# Interface mutations in a minibinder against a ricin B lectin domain

The starting design was a 63-residue helical minibinder that rested its second and fourth helices against strands and loops of a ricin B lectin domain-containing protein from Mucoromycotina.

Starting design: MEEEEKRKIIEEIKEVAKKINPETLKHLQQSGGDKGAAYTEENLKKYSKEDLEKILRLLELLA

Target: MSHLFFSCKFNKRVLDVEGASIKDNAEVCVWRKKENNDNENQLWEYRNGNFVNLHSGKVLDIKGKKAKSEARLIQHEKATSKDEDIAKQHWTIDHQGYIHISSDPNLVLDIKGAEDKDGAEVILYEKRSGTVAANQQWELVRR

Predicted starting complex, target first:
């Protein structure tokens, strides 16, 4: 329904599928927000716990078999059968701006190393609070 | 005055929650153990006014 940018509090860069890829395992990064028609790789729907990318139709997922600290975020075809594959694609947004894997509220989306650049990696990382958490907090922005 | 303002925000939260897809709302309320998304009046009364405003804004964006 709503098409949303996820804008990081740290620097306003948004969740972005690298290169506007439509492939499984394409990496998710942050990038400067695009204000034009050519921005669907930066737009998502939050639906039943999935983040569905508007460009690819794929969902936010974790590289590897399990949610763990430092795991890289990717897009992947939505899983429908194995519980562990489905669980890697379910996310919770809280009112403080954290986005965590639904199975573990202490593992949140994080701009790796708080790097202030286009293409900076997005990983799972242990939740922090206070001013050091700005690279882990996200604002939802309507298209 | 803050308690009346909170009551009004809580009523707005309840109304907006009705406009959200029920399965999406369930994920917001029950996943992960953080109770920040639970939208019963009993739970909502526990939040500060500032937190209630954040909850309302989140739900409005998802509605």
């Amino acid at each position: 329904m709503s098409h949303l940018f996820f804008s990081c509090k740290f620097n306003k860069r948004v969740l972005d599928v690298e290169g506007a890829s439509i492939k499984d395992n394409a990496e998710v990064c942050v990038w400067r927000k695009k204000e034009n028609n050519d921005n669907e790789n930066q737009l998502w729907e939050y639906r039943n716990g999935n983040f569905v990318n508007l460009h690819s139709g794929k969902v936010l997922d974790i590289k590897g078999k399990k949610a763990k600290s430092e795991a890289r975020l990717i897009q992947h075809e939505k899983a429908t059968s194995k519980d562990e594959d489905i669980a890697k694609q379910h996310w919770t947004i809280d009112h403080q701006g954290y986005i965590h894997i639904s199975s573990d509220p202490n593992l949140v989306l994080d701009i790796k190393g708080a790097e202030d650049k286009d293409g900076a990696e997005v990983i799972l990382y242990e939740k922090r609070s206070g001013t050091v958490a700005a690279n882990q907090q996200w604002e939802l922005v309507r298209r | 005055m803050e308690e009346e303002e909170k009551r009004k925000i809580i009523e707005e939260i309840k109304e907006v929650a009705k406009k959200i897809n029920p399965e999406t709302l369930k994920h917001l309320q029950q996943s992960g153990g953080d109770k920040g998304a639970a939208y019963t009046e009993e739970n909502l009364k526990k939040y500060s006014k500032e937190d209630l405003e954040k909850i309302l804004r989140l739900l409005e964006l998802l509605a």

On binder helix 2, Thr24 and Leu28 lay against target Tyr46, while Thr24 and His27 hydrogen-bonded to the backbone of target Asn48. Helix 4 met target His95 through Asp51, Lys54 and Ile55, target Ile93 through Leu58, and target Leu140 through Leu61 and Leu62.

All structures and binding outcomes here are predictions, with no measurements behind them. Each candidate was compared with the parent sequence, the best design so far, and its mutations were carried forward only if it scored above that parent.

## D51E+I55E+L61M+L62I

This candidate scored below the parent sequence. Binder Glu51 stayed against target His95, but Glu55 exchanged nonpolar contact with that residue for a hydrogen bond. Binder Met61 lost a backbone hydrogen bond to target Arg142, and Ile62 no longer reached target Leu140. Placing a charge at position 55 may have been costly, although no mutation was isolated.

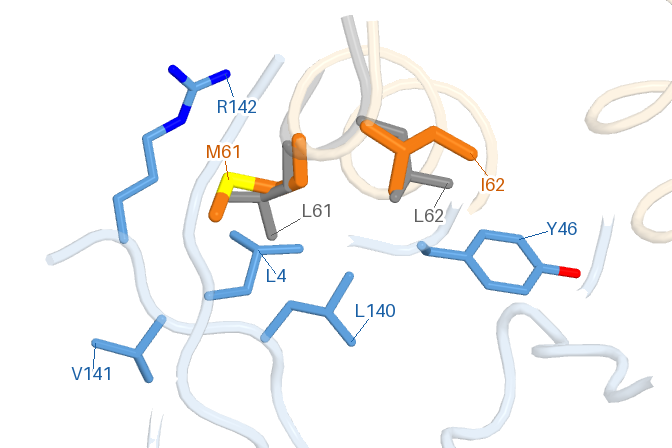
L61M+L62I near target Tyr46, Leu140 and Arg142, with old side chains gray, new ones orange and target residues blue. These views use one predicted model apiece and draw its polar contacts as dashes; the discussion ignores those that don't recur across predictions.

## T24M+L28S+Y47S+L58V

Computed binding went down with these mutations. Binder Met24 lost the hydrogen bond to target Asn48, and the serines at 28 and 47 gave up contact with target Tyr46 and His95, respectively. Binder Val58 still met target Ile93, but the pose shifted, possibly because the smaller side chains left too little nonpolar surface to hold it.

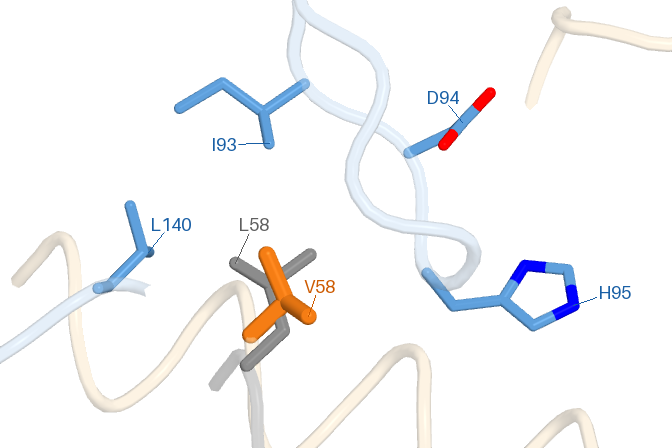
L58V beside target Ile93, Asp94 and His95.

## G36H

G36H left the score about level. The binder's loop glycine had only grazed target His95, and histidine formed no lasting contact, so the added ring apparently had little to offer.

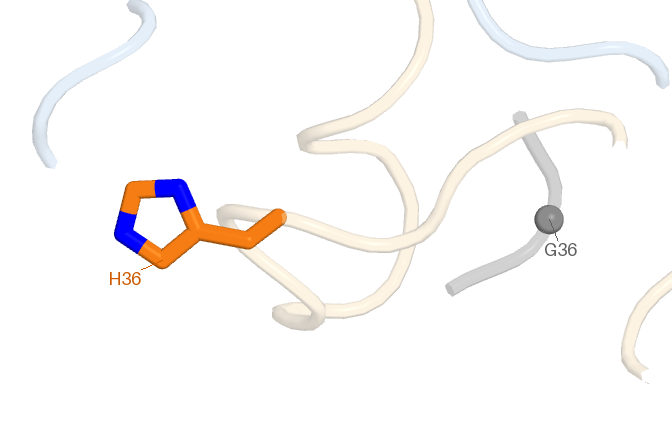
G36H, with the old binder overlaid on the new pose and no target residue near enough to draw.

## G36S+D51N

The predicted effect of G36S+D51N was neutral. Binder Ser36 did not engage the target, while Asn51 lay against target His95 as aspartate had. That contact apparently did not require a negative charge.

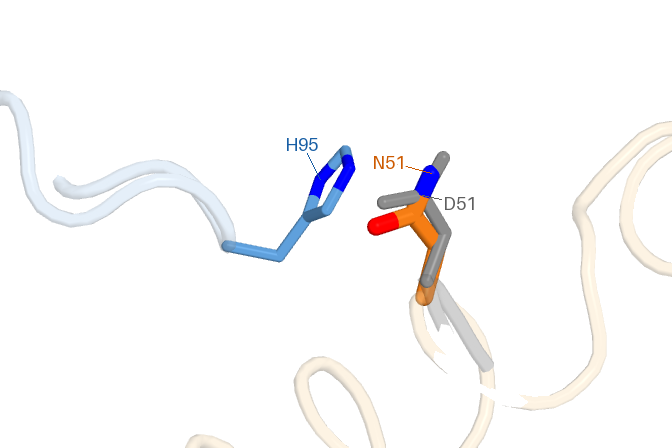
D51N next to target His95.

## H27Y+S31A

H27Y+S31A was superior by the score and became the parent sequence. Like histidine, binder Tyr27 lay against target Asn48, Gly49 and His90, but it hydrogen-bonded to His90 instead of the Asn48 backbone. Binder Ala31 gave up serine's hydrogen bond to target Thr92 and met target Asp94. The longer, hydroxyl-tipped ring may have suited this patch better, though the two contributions were not separated.

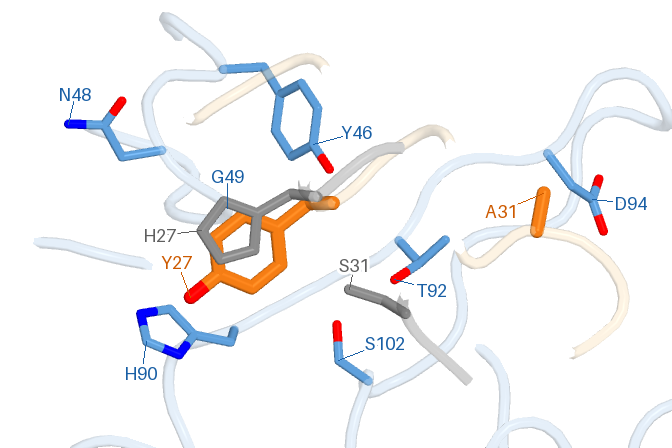
H27Y+S31A among target Asn48, Gly49, His90, Thr92 and Asp94.

## E23L+L28K+K54R+E60G

This set scored far below the parent sequence, and the binder could not be placed reliably. Previously, binder Glu23, Leu28, Lys54 and Glu60 had contacted target Asn48, Tyr46, His95 and Arg142, respectively. A charge replacing leucine against the aromatic ring and a helix-weakening glycine were both plausible causes.

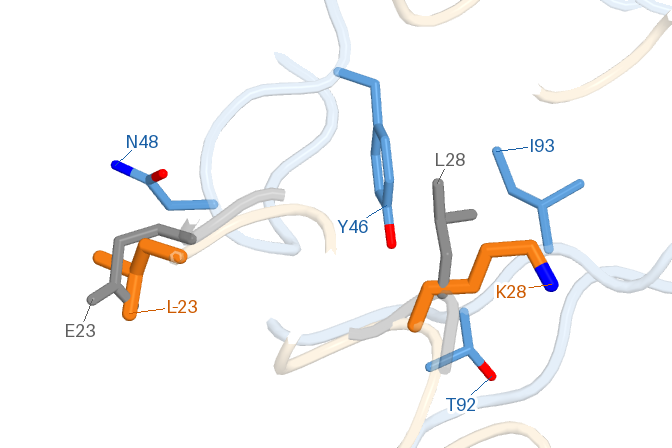
L28K+E23L with target Tyr46, Asn48, Thr92 and Ile93.

## E23H+T24H+Y27K+D51L

Computed binding went down sharply for this candidate, and no dependable bound arrangement emerged. The replaced binder residues Thr24, Tyr27 and Asp51 had hydrogen-bonded to target Asn48, His90 and Gln96, respectively. Disturbing both contact helices at once probably removed too much of what positioned them.

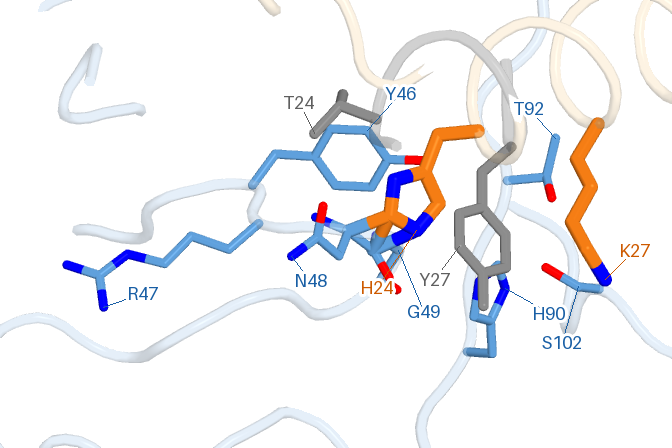
Y27K+T24H with target Tyr46, Asn48 and His90.

## Q30L

Q30L alone had a negative predicted effect. Binder Gln30 had brushed target Thr92 and Ser102, whereas leucine found no stable partner. Binder Tyr27 gained backbone hydrogen bonds to target Tyr46 and Ile93, and Ala31 left target Asp94, suggesting that helix 2 had settled less favorably.

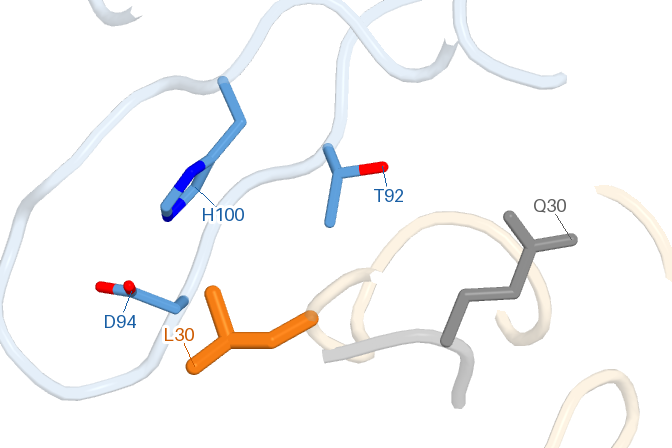
Q30L near target Thr92, Asp94 and His100, with the old binder overlaid on the new pose.

## T24E

T24E was far inferior by the score. Binder Glu24 still hydrogen-bonded to the backbone of target Asn48 but lost threonine's contact with target Tyr46. Nearby, binder Glu23 left target Asn48, and Tyr27 lost its hydrogen bond to target His90. A long, charged side chain seemed unable to replace threonine, which offers a hydroxyl and a methyl group in little space.

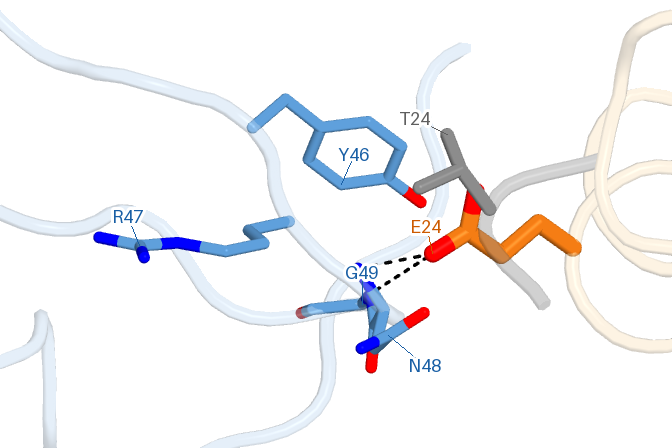
T24E beside target Tyr46, Arg47 and Asn48.

## E23Q+L28P+L61I+A63G

The predicted effect of this combination was strongly negative. Binder Pro28 lost leucine's contact with target Tyr46, and the hydrogen bonds from Thr24 and Tyr27 to target Asn48 and His90 disappeared. Binder Ile61 still reached target Leu140, while Gln23 and Gly63 made little or no contact. Proline, which lacks a backbone amide hydrogen, may have distorted helix 2.

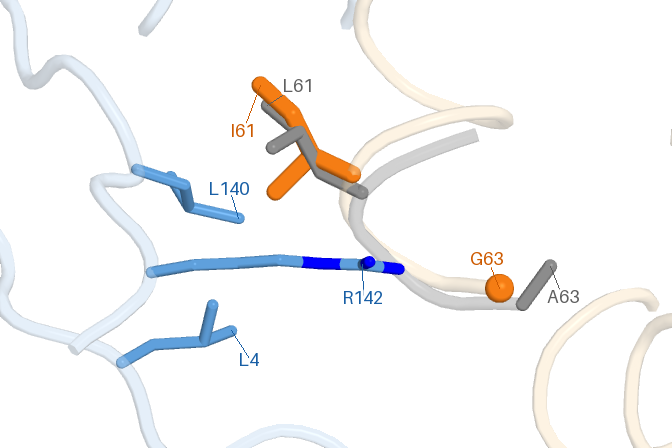
L61I+A63G near target Leu4, Leu140 and Arg142.

## N21T+K54R+L62M+A63L

These mutations scored far below the parent sequence. Binder Met62 kept contact with target Tyr46 but lost target Leu140. Binder Arg54 stayed against target His95, and binder positions 21 and 63 remained marginal. Such modest contact changes did not explain the size of the drop.

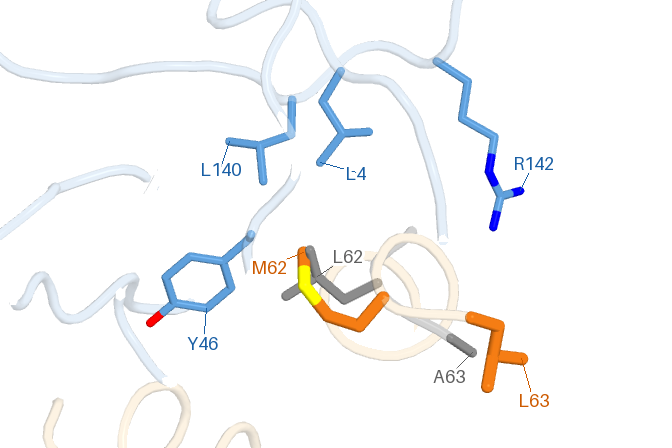
L62M+A63L near target Tyr46, Leu140 and Arg142.

## Y47M+L62I

Computed binding was essentially unchanged by Y47M+L62I. Binder Met47 lost tyrosine's contact with target His95, while Ile62 preserved contact with target Tyr46 and Leu140. The aromatic ring at binder position 47 therefore appeared dispensable.

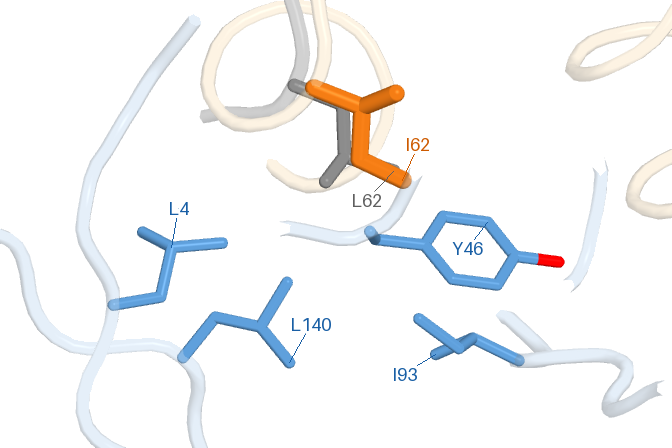
L62I among target Leu4, Tyr46, Ile93 and Leu140.

## T40A

Computed binding went up with T40A, which joined the parent sequence. Neither threonine nor alanine at this binder loop position contacted the target consistently. Binder Tyr27 gained contact with target Ser102, but that had also occurred in candidates that did not improve. The contacts thus left the gain unexplained, though an effect on loop conformation was possible.

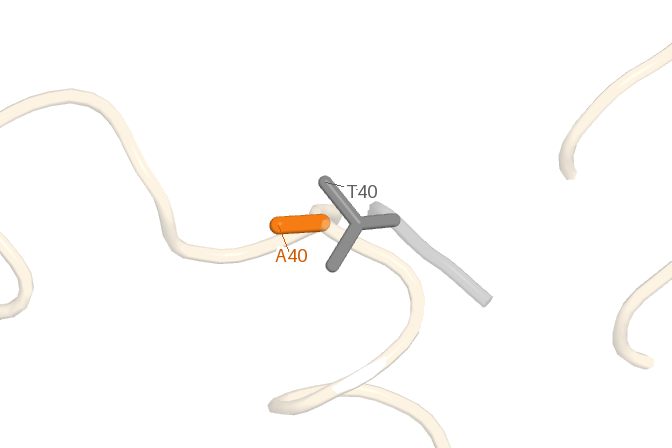
T40A, with no target residue close enough to draw.

## A37P+Y47M+I55A+L62I

This candidate scored above the parent sequence and replaced it. Binder Met47 and Ala55 both kept contact with target His95, although Ile62 lost target Leu140 and Leu61 lost a backbone hydrogen bond to target Arg142. Because Y47M+L62I had been neutral earlier, the gain may have come from Pro37 stiffening a binder loop away from the interface, or from Ala55 giving target His95 more room. Neither was tested alone.

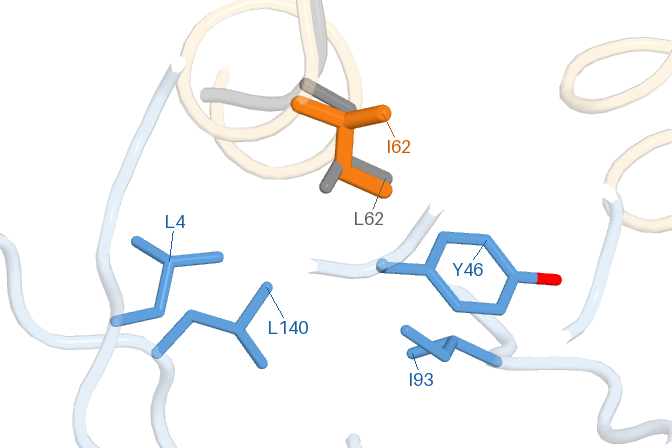
L62I with target Leu4, Tyr46, Ile93 and Leu140.

## N21T+Y27S+A55L+L61W

By the score, this set was far inferior, and its position on the target was uncertain. Serine was probably too small to replace binder Tyr27, which had spanned target Asn48, Gly49, His90 and Ser102. Added bulk at binder positions 55 and 61 might also have crowded target His95 and Leu140.

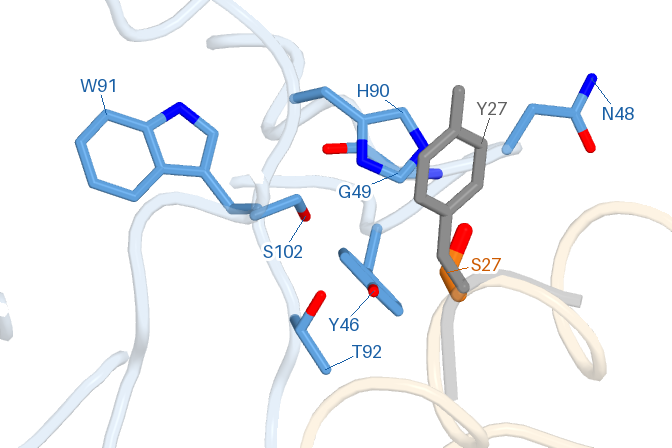
Y27S with target Asn48, Gly49, His90 and Ser102.

## K26A

K26A made no appreciable difference to computed binding. Neither lysine nor alanine engaged the target from this position on binder helix 2, consistent with a side chain lying outside the interface.

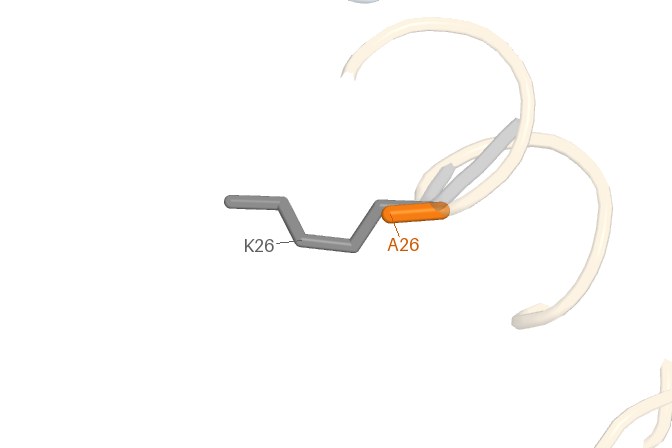
K26A, with no target residue within drawing range.

## Q30L+L61F

Q30L+L61F had a large negative predicted effect. Binder Phe61 retained leucine's contacts and added target Val141. Binder Leu30 formed a backbone hydrogen bond to target His95, while the backbones of Tyr27 and Gln29 bonded to that of target Ile93. This resembled the rearrangement seen with Q30L alone, so the loss could not be assigned to phenylalanine.

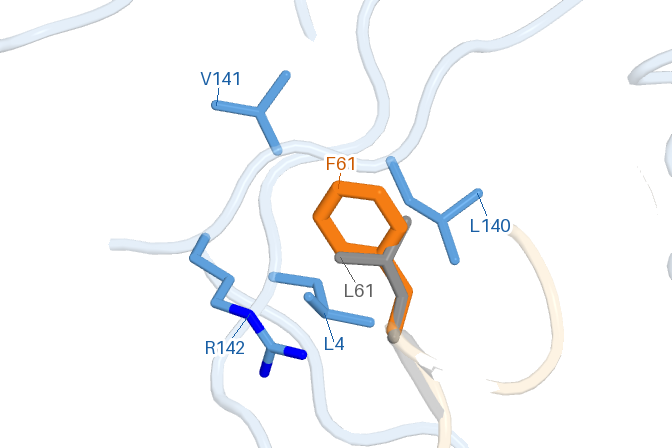
L61F beside target Leu140, Val141 and Arg142.

## N21Q+T24Q

With N21Q+T24Q, computed binding went down steeply. Binder Gln21 made no persistent contact, while Gln24 kept threonine's partners, target Tyr46 and Asn48, and added hydrogen bonding. However, binder Tyr27 lost its hydrogen bonds to target His90 and Thr92 and its contact with target Ser102. The longer residue at 24 may have displaced its neighbor on the helix.

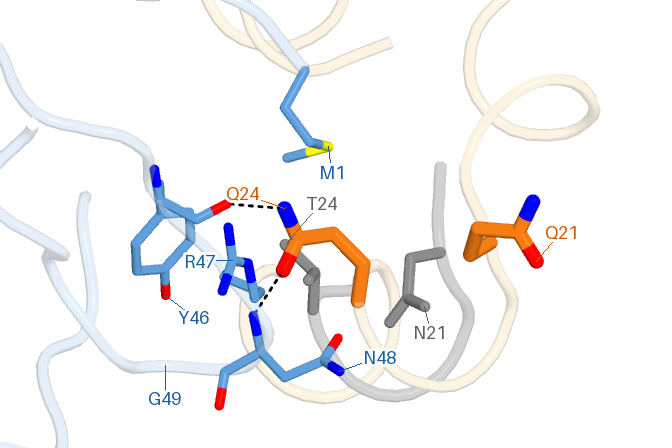
T24Q+N21Q near target Tyr46, Arg47 and Asn48.

## Q29N+Q30L

Q29N+Q30L scored far below the parent sequence. Binder position 29, previously uninvolved, formed backbone hydrogen bonds with target Ile93 and His95, and Leu30 also bonded to target His95. Meanwhile, binder Ala31 and Ala55 lost target Asp94 and His95, respectively. Since helical backbone groups normally bond within their own helix, the new bonds may have reflected a distorted helix 2.

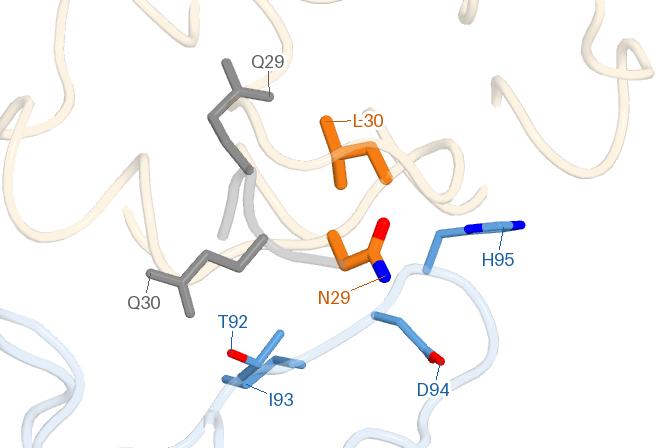
Q29N+Q30L near target Ile93, Asp94 and His95, with the old binder overlaid on the new pose.

## The final design and the target's preferences

The best design carried H27Y+S31A+A37P+T40A+Y47M+I55A+L62I. It scored far above the starting design, and its interface was predicted with confidence.

Final design: MEEEEKRKIIEEIKEVAKKINPETLKYLQQAGGDKGPAYAEENLKKMSKEDLEKALRLLELIA

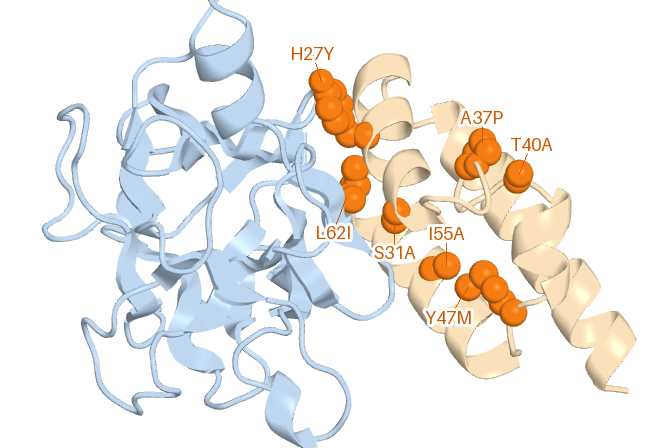
The final complex, with the target pale blue, the binder pale orange and side chains that differ from the start shown as orange spheres.

On binder helix 2, the predictions favored compact Thr24 at target Tyr46 and Asn48, nonpolar Leu28 against target Tyr46, and aromatic Tyr27 reaching target His90, paired with small Ala31.

Around target His95, they favored binder Met47, Asp51, Lys54 and a small Ala55, with asparagine tolerated at 51. Aliphatic binder residues at 58, 61 and 62 covered target Ile93, Leu140 and Tyr46, respectively, while the backbone at 60 and 61 bonded to target Arg142 and Ser2. Outside the interface, binder Ala40 was favored, and possibly Pro37.

The predictions disfavored longer side chains at binder position 24 and leucine at 30, even when new hydrogen bonds appeared. Every candidate that replaced binder Tyr27, Leu28 or Leu61 also scored below its parent, although always alongside other mutations, so the safer reading was to preserve all three.